The target was creatininase, with the sequence: MKALDIHGRHAESAFRNAAFAVVPLGSFEYHGPHSPLGTDFFLAQGFAGLIDPGLKPLVYPAIPYTACPGKTGDYPGTISIDPAVFHRYLSDVLEGICRSGFRRIVLLNAHDGNIGASRTVAEEVTSRWKDASFLLINWWQLAAADAPEKLGFFQGTTGRGHGGPYEMSAVKAFRPDLVHVSEEDAELTPPPPLSPMPYVLVEGTPEGWAGYTGHIRQTSLQAGDWIVGEVTANMNALIANWLGRPAP

The starting design was a 69-residue minibinder: MSEREKKIAEIIKDFTTMMAGLIEMIKKAKEQKEEGEISAEEAEKYIKDLEKRMESAVKEFKEKLKKVL

The predicted pose of the binder on its target:
Amino acid sequence: MKALDIHGRHAESAFRNAAFAVVPLGSFEYHGPHSPLGTDFFLAQGFAGLIDPGLKPLVYPAIPYTACPGKTGDYPGTISIDPAVFHRYLSDVLEGICRSGFRRIVLLNAHDGNIGASRTVAEEVTSRWKDASFLLINWWQLAAADAPEKLGFFQGTTGRGHGGPYEMSAVKAFRPDLVHVSEEDAELTPPPPLSPMPYVLVEGTPEGWAGYTGHIRQTSLQAGDWIVGEVTANMNALIANWLGRPAP
Amino acid sequence: MSEREKKIAEIIKDFTTMMAGLIEMIKKAKEQKEEGEISAEEAEKYIKDLEKRMESAVKEFKEKLKKVL
Repeated sequence: MKALDIHGRHAESAFRNAAFAVVPLGSFEYHGPHSPLGTDFFLAQGFAGLIDPGLKPLVYPAIPYTACPGKTGDYPGTISIDPAVFHRYLSDVLEGICRSGFRRIVLLNAHDGNIGASRTVAEEVTSRWKDASFLLINWWQLAAADAPEKLGFFQGTTGRGHGGPYEMSAVKAFRPDLVHVSEEDAELTPPPPLSPMPYVLVEGTPEGWAGYTGHIRQTSLQAGDWIVGEVTANMNALIANWLGRPAP
Repeated sequence: MSEREKKIAEIIKDFTTMMAGLIEMIKKAKEQKEEGEISAEEAEKYIKDLEKRMESAVKEFKEKLKKVL
């Protein structure tokens, strides 16, 4: 059920009948010349729409304006909300959802820059709503990093990265009309990773960076259909398991 | 399980993963039409595209199996 569609006379009963709330988190951010500015919005909204209705989600509208101050902040079309403003905005949204009676909330994230804010805000909200449970989901982590390459969709790359073929194949599966790699689009090669082990690296915009990772010609509808299927199955299994846990 | 059997199992899993996702997107498009979120024309065009992608997945599946069998 969509939160925007609920009539005020039915609001209390609709919120009681839902098992959990879903807040999709996007961005308005440059992802390369081949990509729509709404990439993260379409992914957040698209995957939220594929949550099993039998789990009884109530889906709030996807948040389109988030914090993108770093690498992409100065690229064409990026709208970056001040991170402190976004933190307060998200806090007020989640507070309002708790006041509506929800104690189980999914943050369905499609933008890397939302990870820190969503984690911090969710923890702060639990300090005021101690019976609340937040499940933070980054959509791209719900398929094994190397699975598309092992299945032959991508060659010599996992396809991960900003505007890369993993992300853009998923967008193409939802919106094939909005993903167009042209012959004129630069084919970029990302720098090698620092380590095979996990890490977090935060840097400013590299000099001369084109605003996207590369390997963009490996974007394909077939890869996207696989990615959407795999991510959706794992997302619904994760949510079902979380709903089966005792309440806090 | 033999190398061939493992490869066949992967081909089947890959195919069913793609088909399940396409089916859920068709169900979502029909729901959006019934709720008035999209027009009947928009829904028909989108579902026709999804069905064409299902046909392509079937063709790819048969070709991958042929190479292993």

Every structure and outcome described here was computed rather than measured.

## Round 1: positions 25 and 53

The binder's methionine 25 was changed to isoleucine and its arginine 53 to valine, and predicted binding fell far below that of the starting design. Met25, on the first helix, had rested against the target's Leu50 and Phe174. Arg53, on the second, had formed a salt bridge with the target's Asp225, hydrogen-bonded to the Ala173 backbone and packed against Ala173 and Leu221. Valine can make neither polar interaction, but the variant could not be placed reliably on the target, and either mutation could have been responsible.

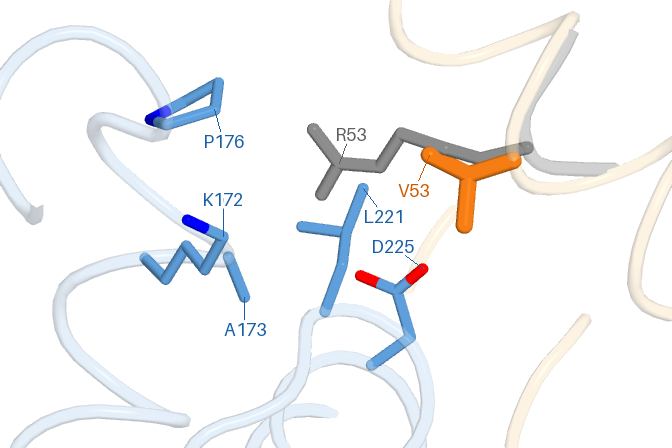
Arginine 53 to valine, overlaid on the earlier pose, with the old side chain in gray, the new one in orange and target residues, including Ala173, Leu221 and Asp225, in blue. Each close-up shows one of several predicted models, with close polar atoms joined by dashes; the text follows the consensus of the predictions, so the two can differ.

## Round 2: positions 14 and 28

For aspartate 14 to alanine with lysine 28 to arginine, the binding prediction was a gain. Ala14 kept the aspartate's contact with the target's Leu151, plausibly suiting that nonpolar neighbor better than a charged group had. Arg28 lost the lysine's packing against the target's Gly49 and sat near the like charge of its Lys2, which offered no obvious benefit. Elsewhere, the binder's Glu35 no longer sat close to the target's similarly charged Asp5. Both mutations were carried forward.

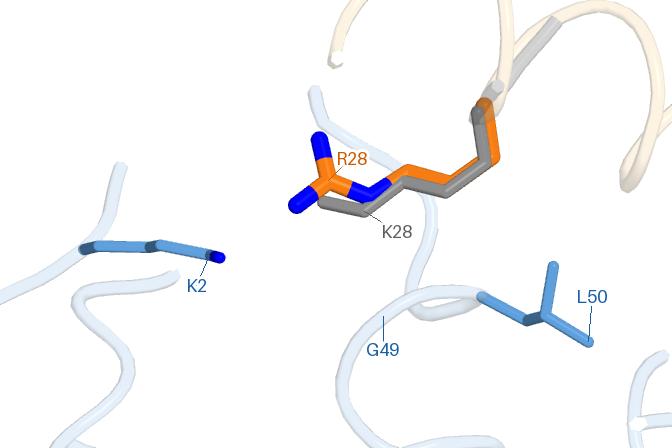
Lysine 28 to arginine beside the target's Lys2, Gly49 and Leu50.

## Round 3: positions 37 and 53

With glutamate 37 changed to aspartate and arginine 53 to glycine, the modelled interaction was far weaker than that of the best design so far. Both original residues had made salt bridges, Glu37 from the binder's loop to the target's Lys2, and Arg53 to the target's Asp225. Shortening one side chain and removing the other may have broken both, although there was no dependable model of the complex to check.

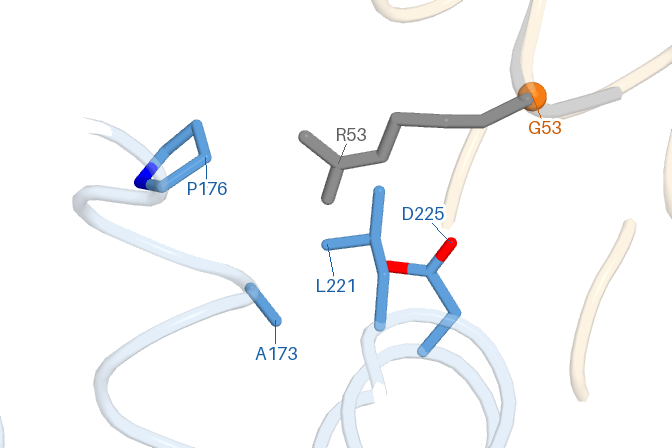
Arginine 53 to glycine, overlaid on the earlier pose, near the target's Ala173 and Asp225.

## Round 4: positions 14 and 27

The calculations indicated that alanine 14 to methionine with lysine 27 to arginine favored complex formation. Where alanine had reached only the target's Leu151, the long, flexible methionine also lay against Phe153 and Trp226. Position 27 made no steady contact before or after, so better coverage of this hydrophobic patch was the likelier explanation. The binder's Glu10 also gained contact with Leu151, and its Arg28 with the target's Gly49 and Leu50. Both mutations were kept.

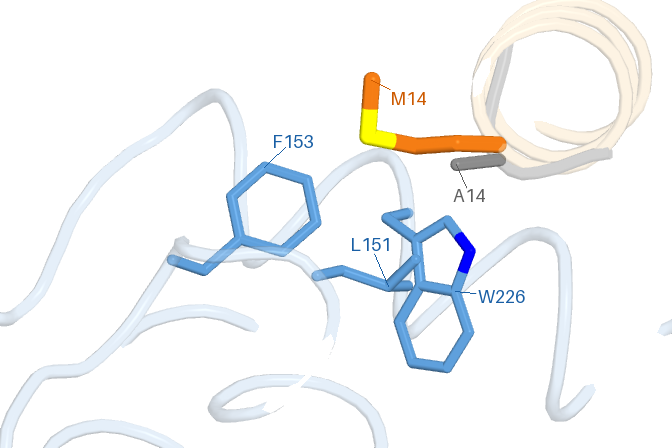
Alanine 14 to methionine beside the target's Leu151, Phe153 and Trp226.

## Round 5: positions 53 and 64

After arginine 53 to lysine and lysine 64 to histidine, predicted binding dropped sharply. No reliable bound arrangement emerged. Lys64, on the second helix, had only grazed the target's Leu151, which put more suspicion on position 53. Lysine keeps the positive charge, but its shorter side chain lacks arginine's broad guanidinium group and may have been unable to engage the target's Asp225 and Ala173 backbone together.

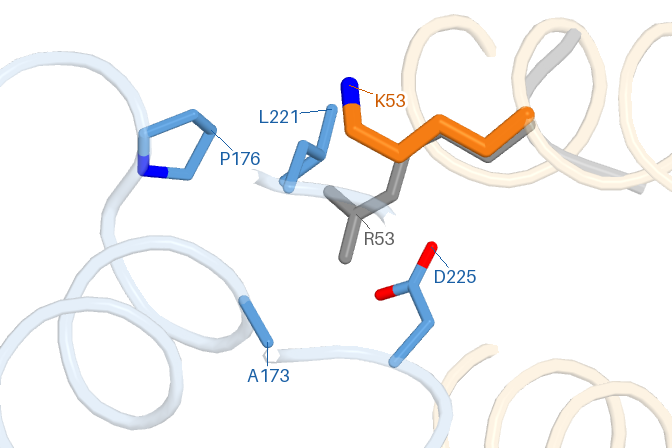
Arginine 53 to lysine, overlaid on the earlier pose, near the target's Ala173 and Asp225.

## Round 6: positions 18 and 25

The prediction for methionine 18 to phenylalanine with methionine 25 to tryptophan was a large loss of binding. Met18 had lain along the target's Gln222, Asp225 and Trp226, and Met25 against its Leu50, Phe174 and Val228. Methionine can bend to fit an uneven surface, whereas rigid rings may have crowded these sites. The variant's placement was too uncertain to confirm a clash.

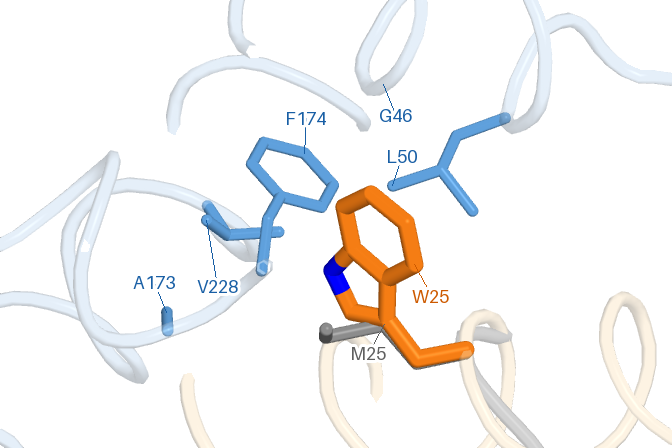
Methionine 25 to tryptophan, overlaid on the earlier pose, near the target's Leu50, Phe174 and Val228.

## Round 7: positions 18 and 53

Changing methionine 18 to tyrosine and arginine 53 to aspartate left the computed interaction much weaker than that of the best design so far. With no trustworthy complex to inspect, the old contacts were the only guide. Aspartate would have faced the target's Asp225 with a like charge, turning attraction into repulsion, while tyrosine would have added a bulky ring beside that same target residue.

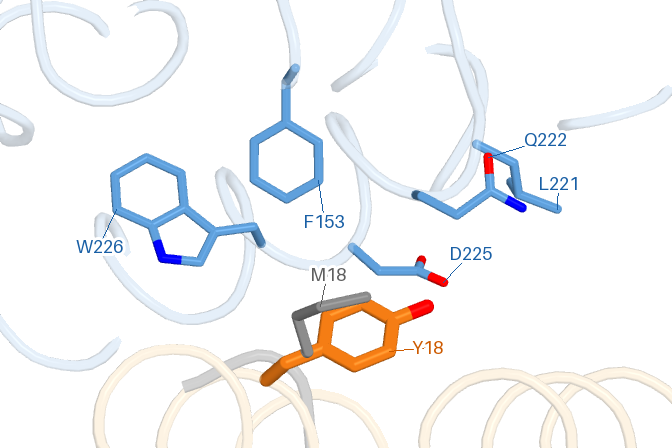
Methionine 18 to tyrosine, overlaid on the earlier pose, near the target's Gln222, Asp225 and Trp226.

## Round 8: positions 14, 21 and 25

Methionine 14 to phenylalanine, glycine 21 to alanine and methionine 25 to valine together strongly disfavored complex formation in the calculations. Both methionines had covered hydrophobic patches, and Gly21 had just brushed the target's Gly229. Glycines let helices approach closely, so even an added methyl group might have interfered. The binding geometry was unresolved, however, and the three effects could not be separated.

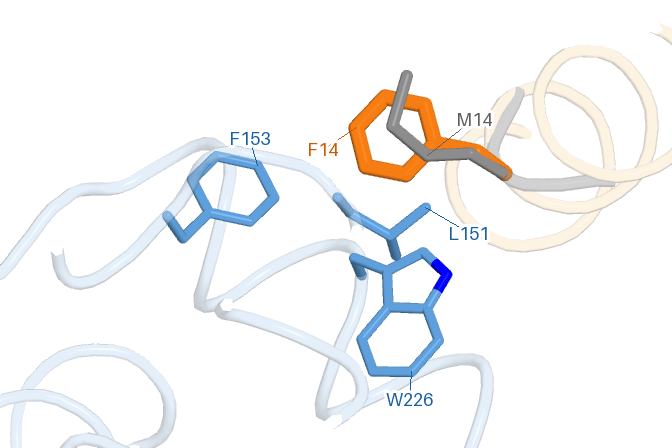
Methionine 14 to phenylalanine with the target's Leu151, Phe153 and Trp226.

## Round 9: positions 13, 14 and 49

With lysine 13 changed to arginine, methionine 14 to tryptophan and aspartate 49 to leucine, predicted binding fell steeply. Lys13 had held no lasting contact in the best design so far, and Asp49 had only skimmed the target's Pro176. Tryptophan may have been too large for methionine's place against the target's Leu151, Phe153 and Trp226, though the variant yielded no convincing complex to show it.

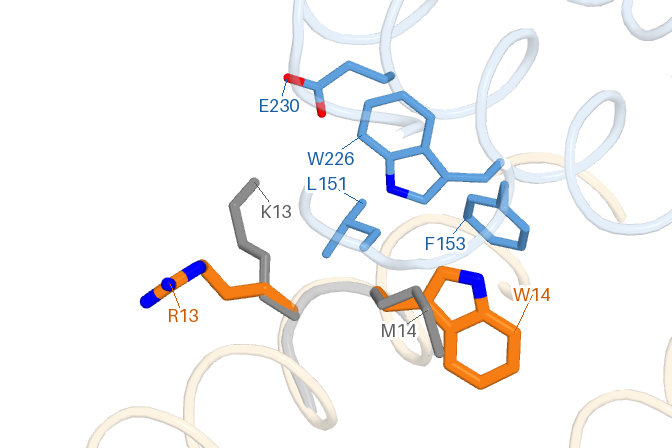
Methionine 14 to tryptophan and lysine 13 to arginine, overlaid on the earlier pose, near the target's Leu151, Phe153, Trp226 and Glu230.

## Round 10: positions 14 and 28

For methionine 14 to leucine with arginine 28 to glutamate, the computed verdict was a loss of binding. Leu14 still met the target's Phe153 and Trp226, but both it and the binder's Glu10 lost Leu151. Glu28 gained a salt bridge to the target's Lys2 and kept Gly49, while giving up Leu50. The binder's Arg27 gained a hydrogen bond to the Gly49 backbone, and its Glu37 came near the target's like-charged Asp5. Lost packing and added repulsion may have outweighed the new polar contacts.

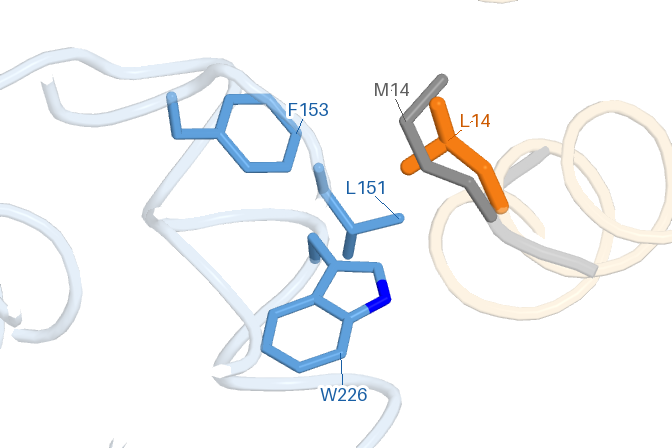
Methionine 14 to leucine beside the target's Leu151, Phe153 and Trp226.

## Round 11: positions 17 and 18

The variant carrying threonine 17 to isoleucine and methionine 18 to isoleucine made a weaker predicted interaction than the best design so far. Ile17 touched the same target residues as threonine had: Trp226, Gly229 and Glu230. Ile18 kept the target's Asp225 and Trp226 but no longer reached Gln222. That loss, or a larger nonpolar group at position 17 beside charged Glu230, could have mattered; the contacts did not settle which.

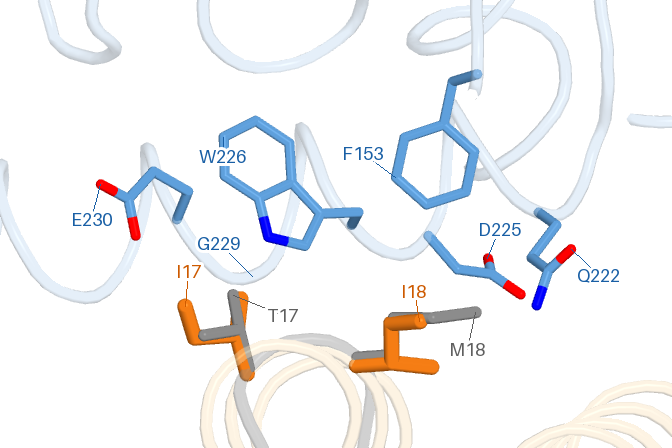
Methionine 18 and threonine 17, each changed to isoleucine, near the target's Gln222, Asp225, Trp226 and Glu230.

## Round 12: positions 35 and 37

According to the calculations, glutamate 35 to glutamine with glutamate 37 to arginine strongly disfavored the complex. Position 35 made only glancing contact in either form. Arg37 replaced the salt bridge to the target's Lys2 with a meeting of positive charges, and a new bridge to its Asp5 apparently did not compensate. The binder's Arg28 also ended up near Lys2 and lost the target's Leu50, while its Glu10 lost the target's Leu151.

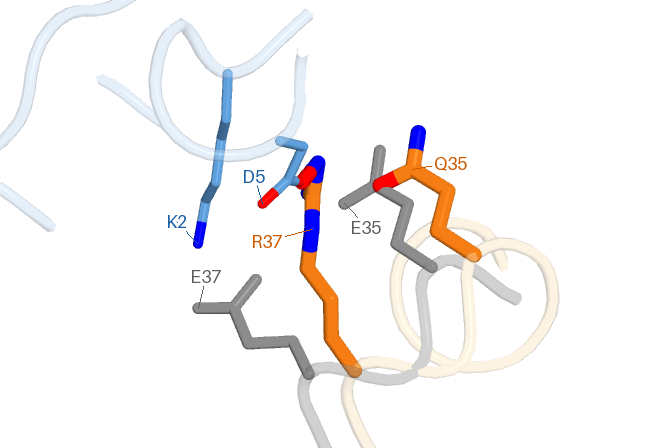
Glutamate 37 to arginine and glutamate 35 to glutamine beside the target's Lys2 and Asp5.

## Round 13: positions 18, 24 and 28

On changing methionine 18 to isoleucine, glutamate 24 to alanine and arginine 28 to histidine, predicted binding went up. His28 lost the target's Leu50 but stayed against Gly49 and added a hydrogen bond to its backbone. Being mostly neutral, histidine may also have been easier to accommodate near the target's Lys2. Ala24, a good helix former, touched Leu50 as lightly as glutamate had.

Ile18 again lacked contact with the target's Gln222, which suggested that this contact was dispensable and cast suspicion on Ile17 in round 11. No mutation could be credited alone, and all three were carried forward.

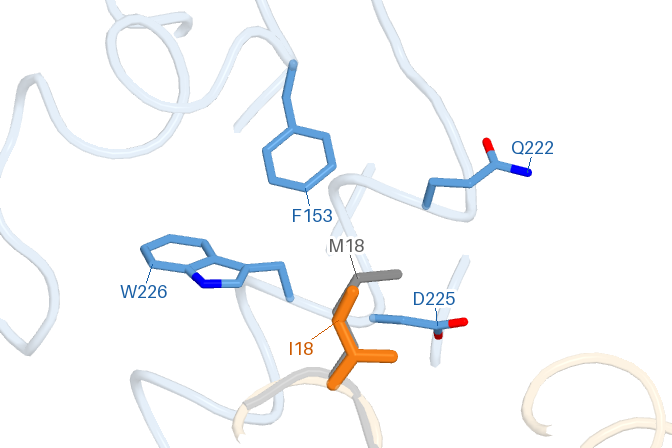
Methionine 18 to isoleucine beside the target's Gln222, Asp225 and Trp226.

## Round 14: positions 10 and 61

The binding prediction for glutamate 10 to glutamine with phenylalanine 61 to tyrosine was essentially no change. Gln10 settled against the target's Leu151, where Glu10 had by now lost steady contact, and position 61 had no regular target partner either way. The extra contact brought no evident benefit, and neither mutation was kept.

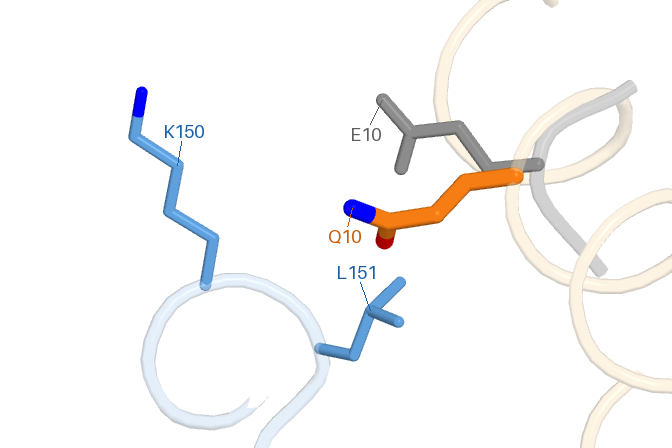
Glutamate 10 to glutamine beside the target's Lys150 and Leu151.

## Round 15: positions 35 and 53

With glutamate 35 changed to threonine and arginine 53 to glutamine, the modelled interaction lost much of its strength against the best design so far. Thr35 removed a like charge near the target's Asp5, ordinarily a helpful change. Gln53, however, retained only the contact with the target's Leu221, losing the Asp225 salt bridge and both the hydrogen bond and packing with Ala173. This supported the inference that arginine mattered for its charge and hydrogen-bonding reach together.

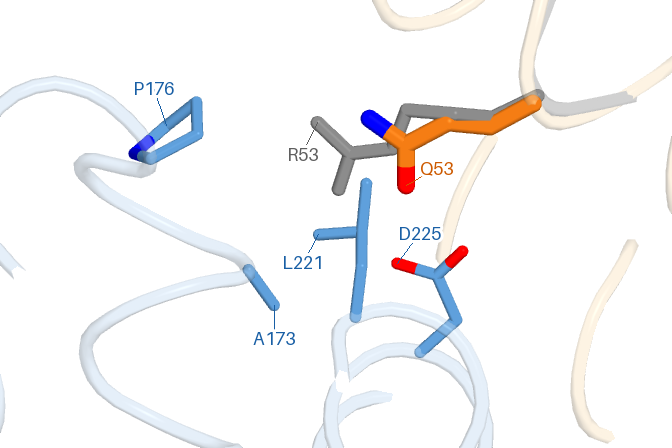
Arginine 53 to glutamine beside the target's Ala173, Leu221 and Asp225.

## Round 16: positions 18 and 28

Isoleucine 18 to alanine with histidine 28 to threonine was calculated to make complex formation far less favorable. Ala18 still touched the target's Asp225 but fell short of Trp226. Thr28 preserved the hydrogen bond to the target's Gly49 backbone without histidine's packing there. Both smaller side chains thus gave up surface contact, a plausible cause of the decline.

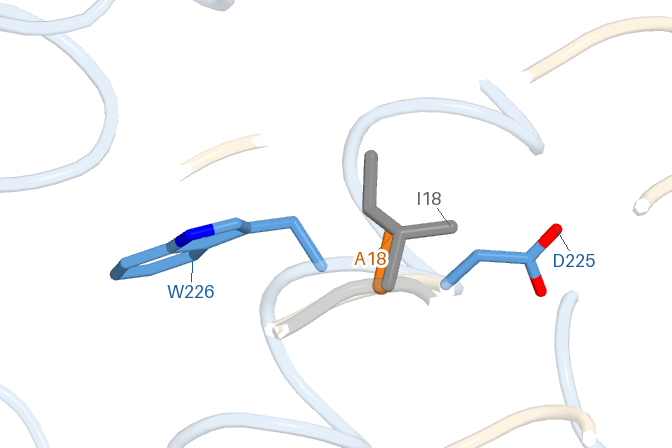
Isoleucine 18 to alanine beside the target's Asp225 and Trp226.

## Round 17: positions 14 and 32

Following methionine 14 to arginine and glutamine 32 to aspartate, predicted binding went down. Arg14 kept the target's Phe153 but exchanged packing against Leu151 for hydrogen bonds to that residue's backbone and to Gln222. Asp32 turned a faint contact with the target's Lys2 into a salt bridge. The binder's His28 and Glu60 gained contacts too, although its Glu37 approached the target's like-charged Asp5. These contacts did not readily explain the result; the cost of stripping water from arginine at a hydrophobic patch was one possibility.

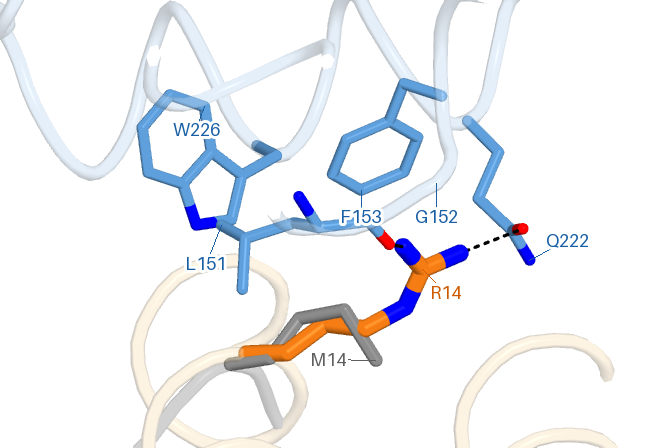
Methionine 14 to arginine beside the target's Leu151, Phe153 and Gln222.

## Round 18: positions 27 and 35

For arginine 27 to alanine with glutamate 35 to aspartate, the prediction was about the same binding. Ala27 lost arginine's contact with the target's Pro53, and Asp35 remained near the like charge of the target's Asp5. The Pro53 contact therefore seemed to contribute little, and neither mutation was adopted.

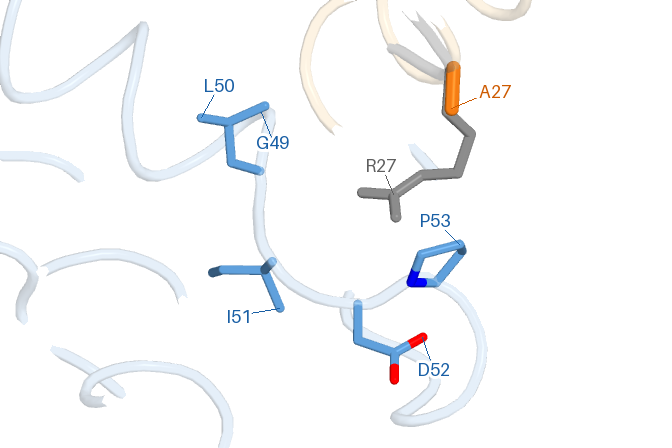
Arginine 27 to alanine near the target's Gly49, Asp52 and Pro53.

## What the predictions favored

The best design overall came from round 13 and was predicted to bind far better than the start, from which it differed by Met14, Ile18, Ala24, Arg27 and His28: MSEREKKIAEIIKMFTTIMAGLIAMIRHAKEQKEEGEISAEEAEKYIKDLEKRMESAVKEFKEKLKKVL

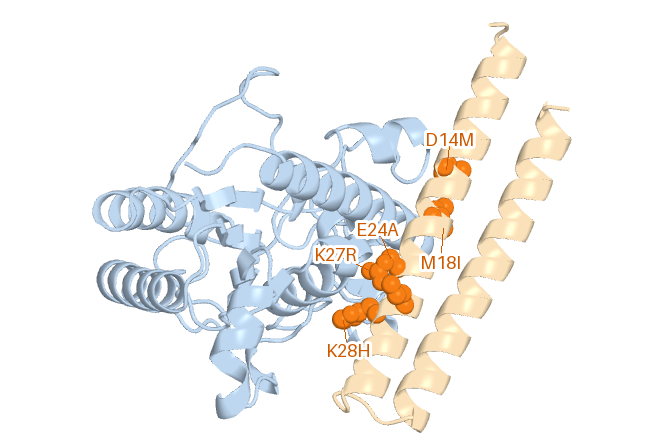
The whole final complex, with the target in pale blue, the binder in pale orange and side chains that differ from the start as orange spheres.

The predictions favored medium-sized hydrophobic side chains along the binder's first helix: methionine at 14 against the target's Leu151 and Phe153, isoleucine or methionine at 18 against Asp225 and Trp226, and methionine at 25 against Leu50, Phe174 and Val228. The binder's Thr17, Gly21 and Leu22 completed this face. Around it, they favored arginine at 53 for the target's Asp225 and Ala173 backbone, glutamate at 37 for its Lys2, and histidine at 28 for both packing and hydrogen bonding with its Gly49.

Because mutations always came in groups, each preference remained an inference. The most consistent warning was against replacing the binder's Arg53, even with lysine. The predictions also argued against aromatic rings at binder positions 14, 18 and 25, charge at 14, shorter branched residues at 25, alanine at 18 and a positive charge at 37.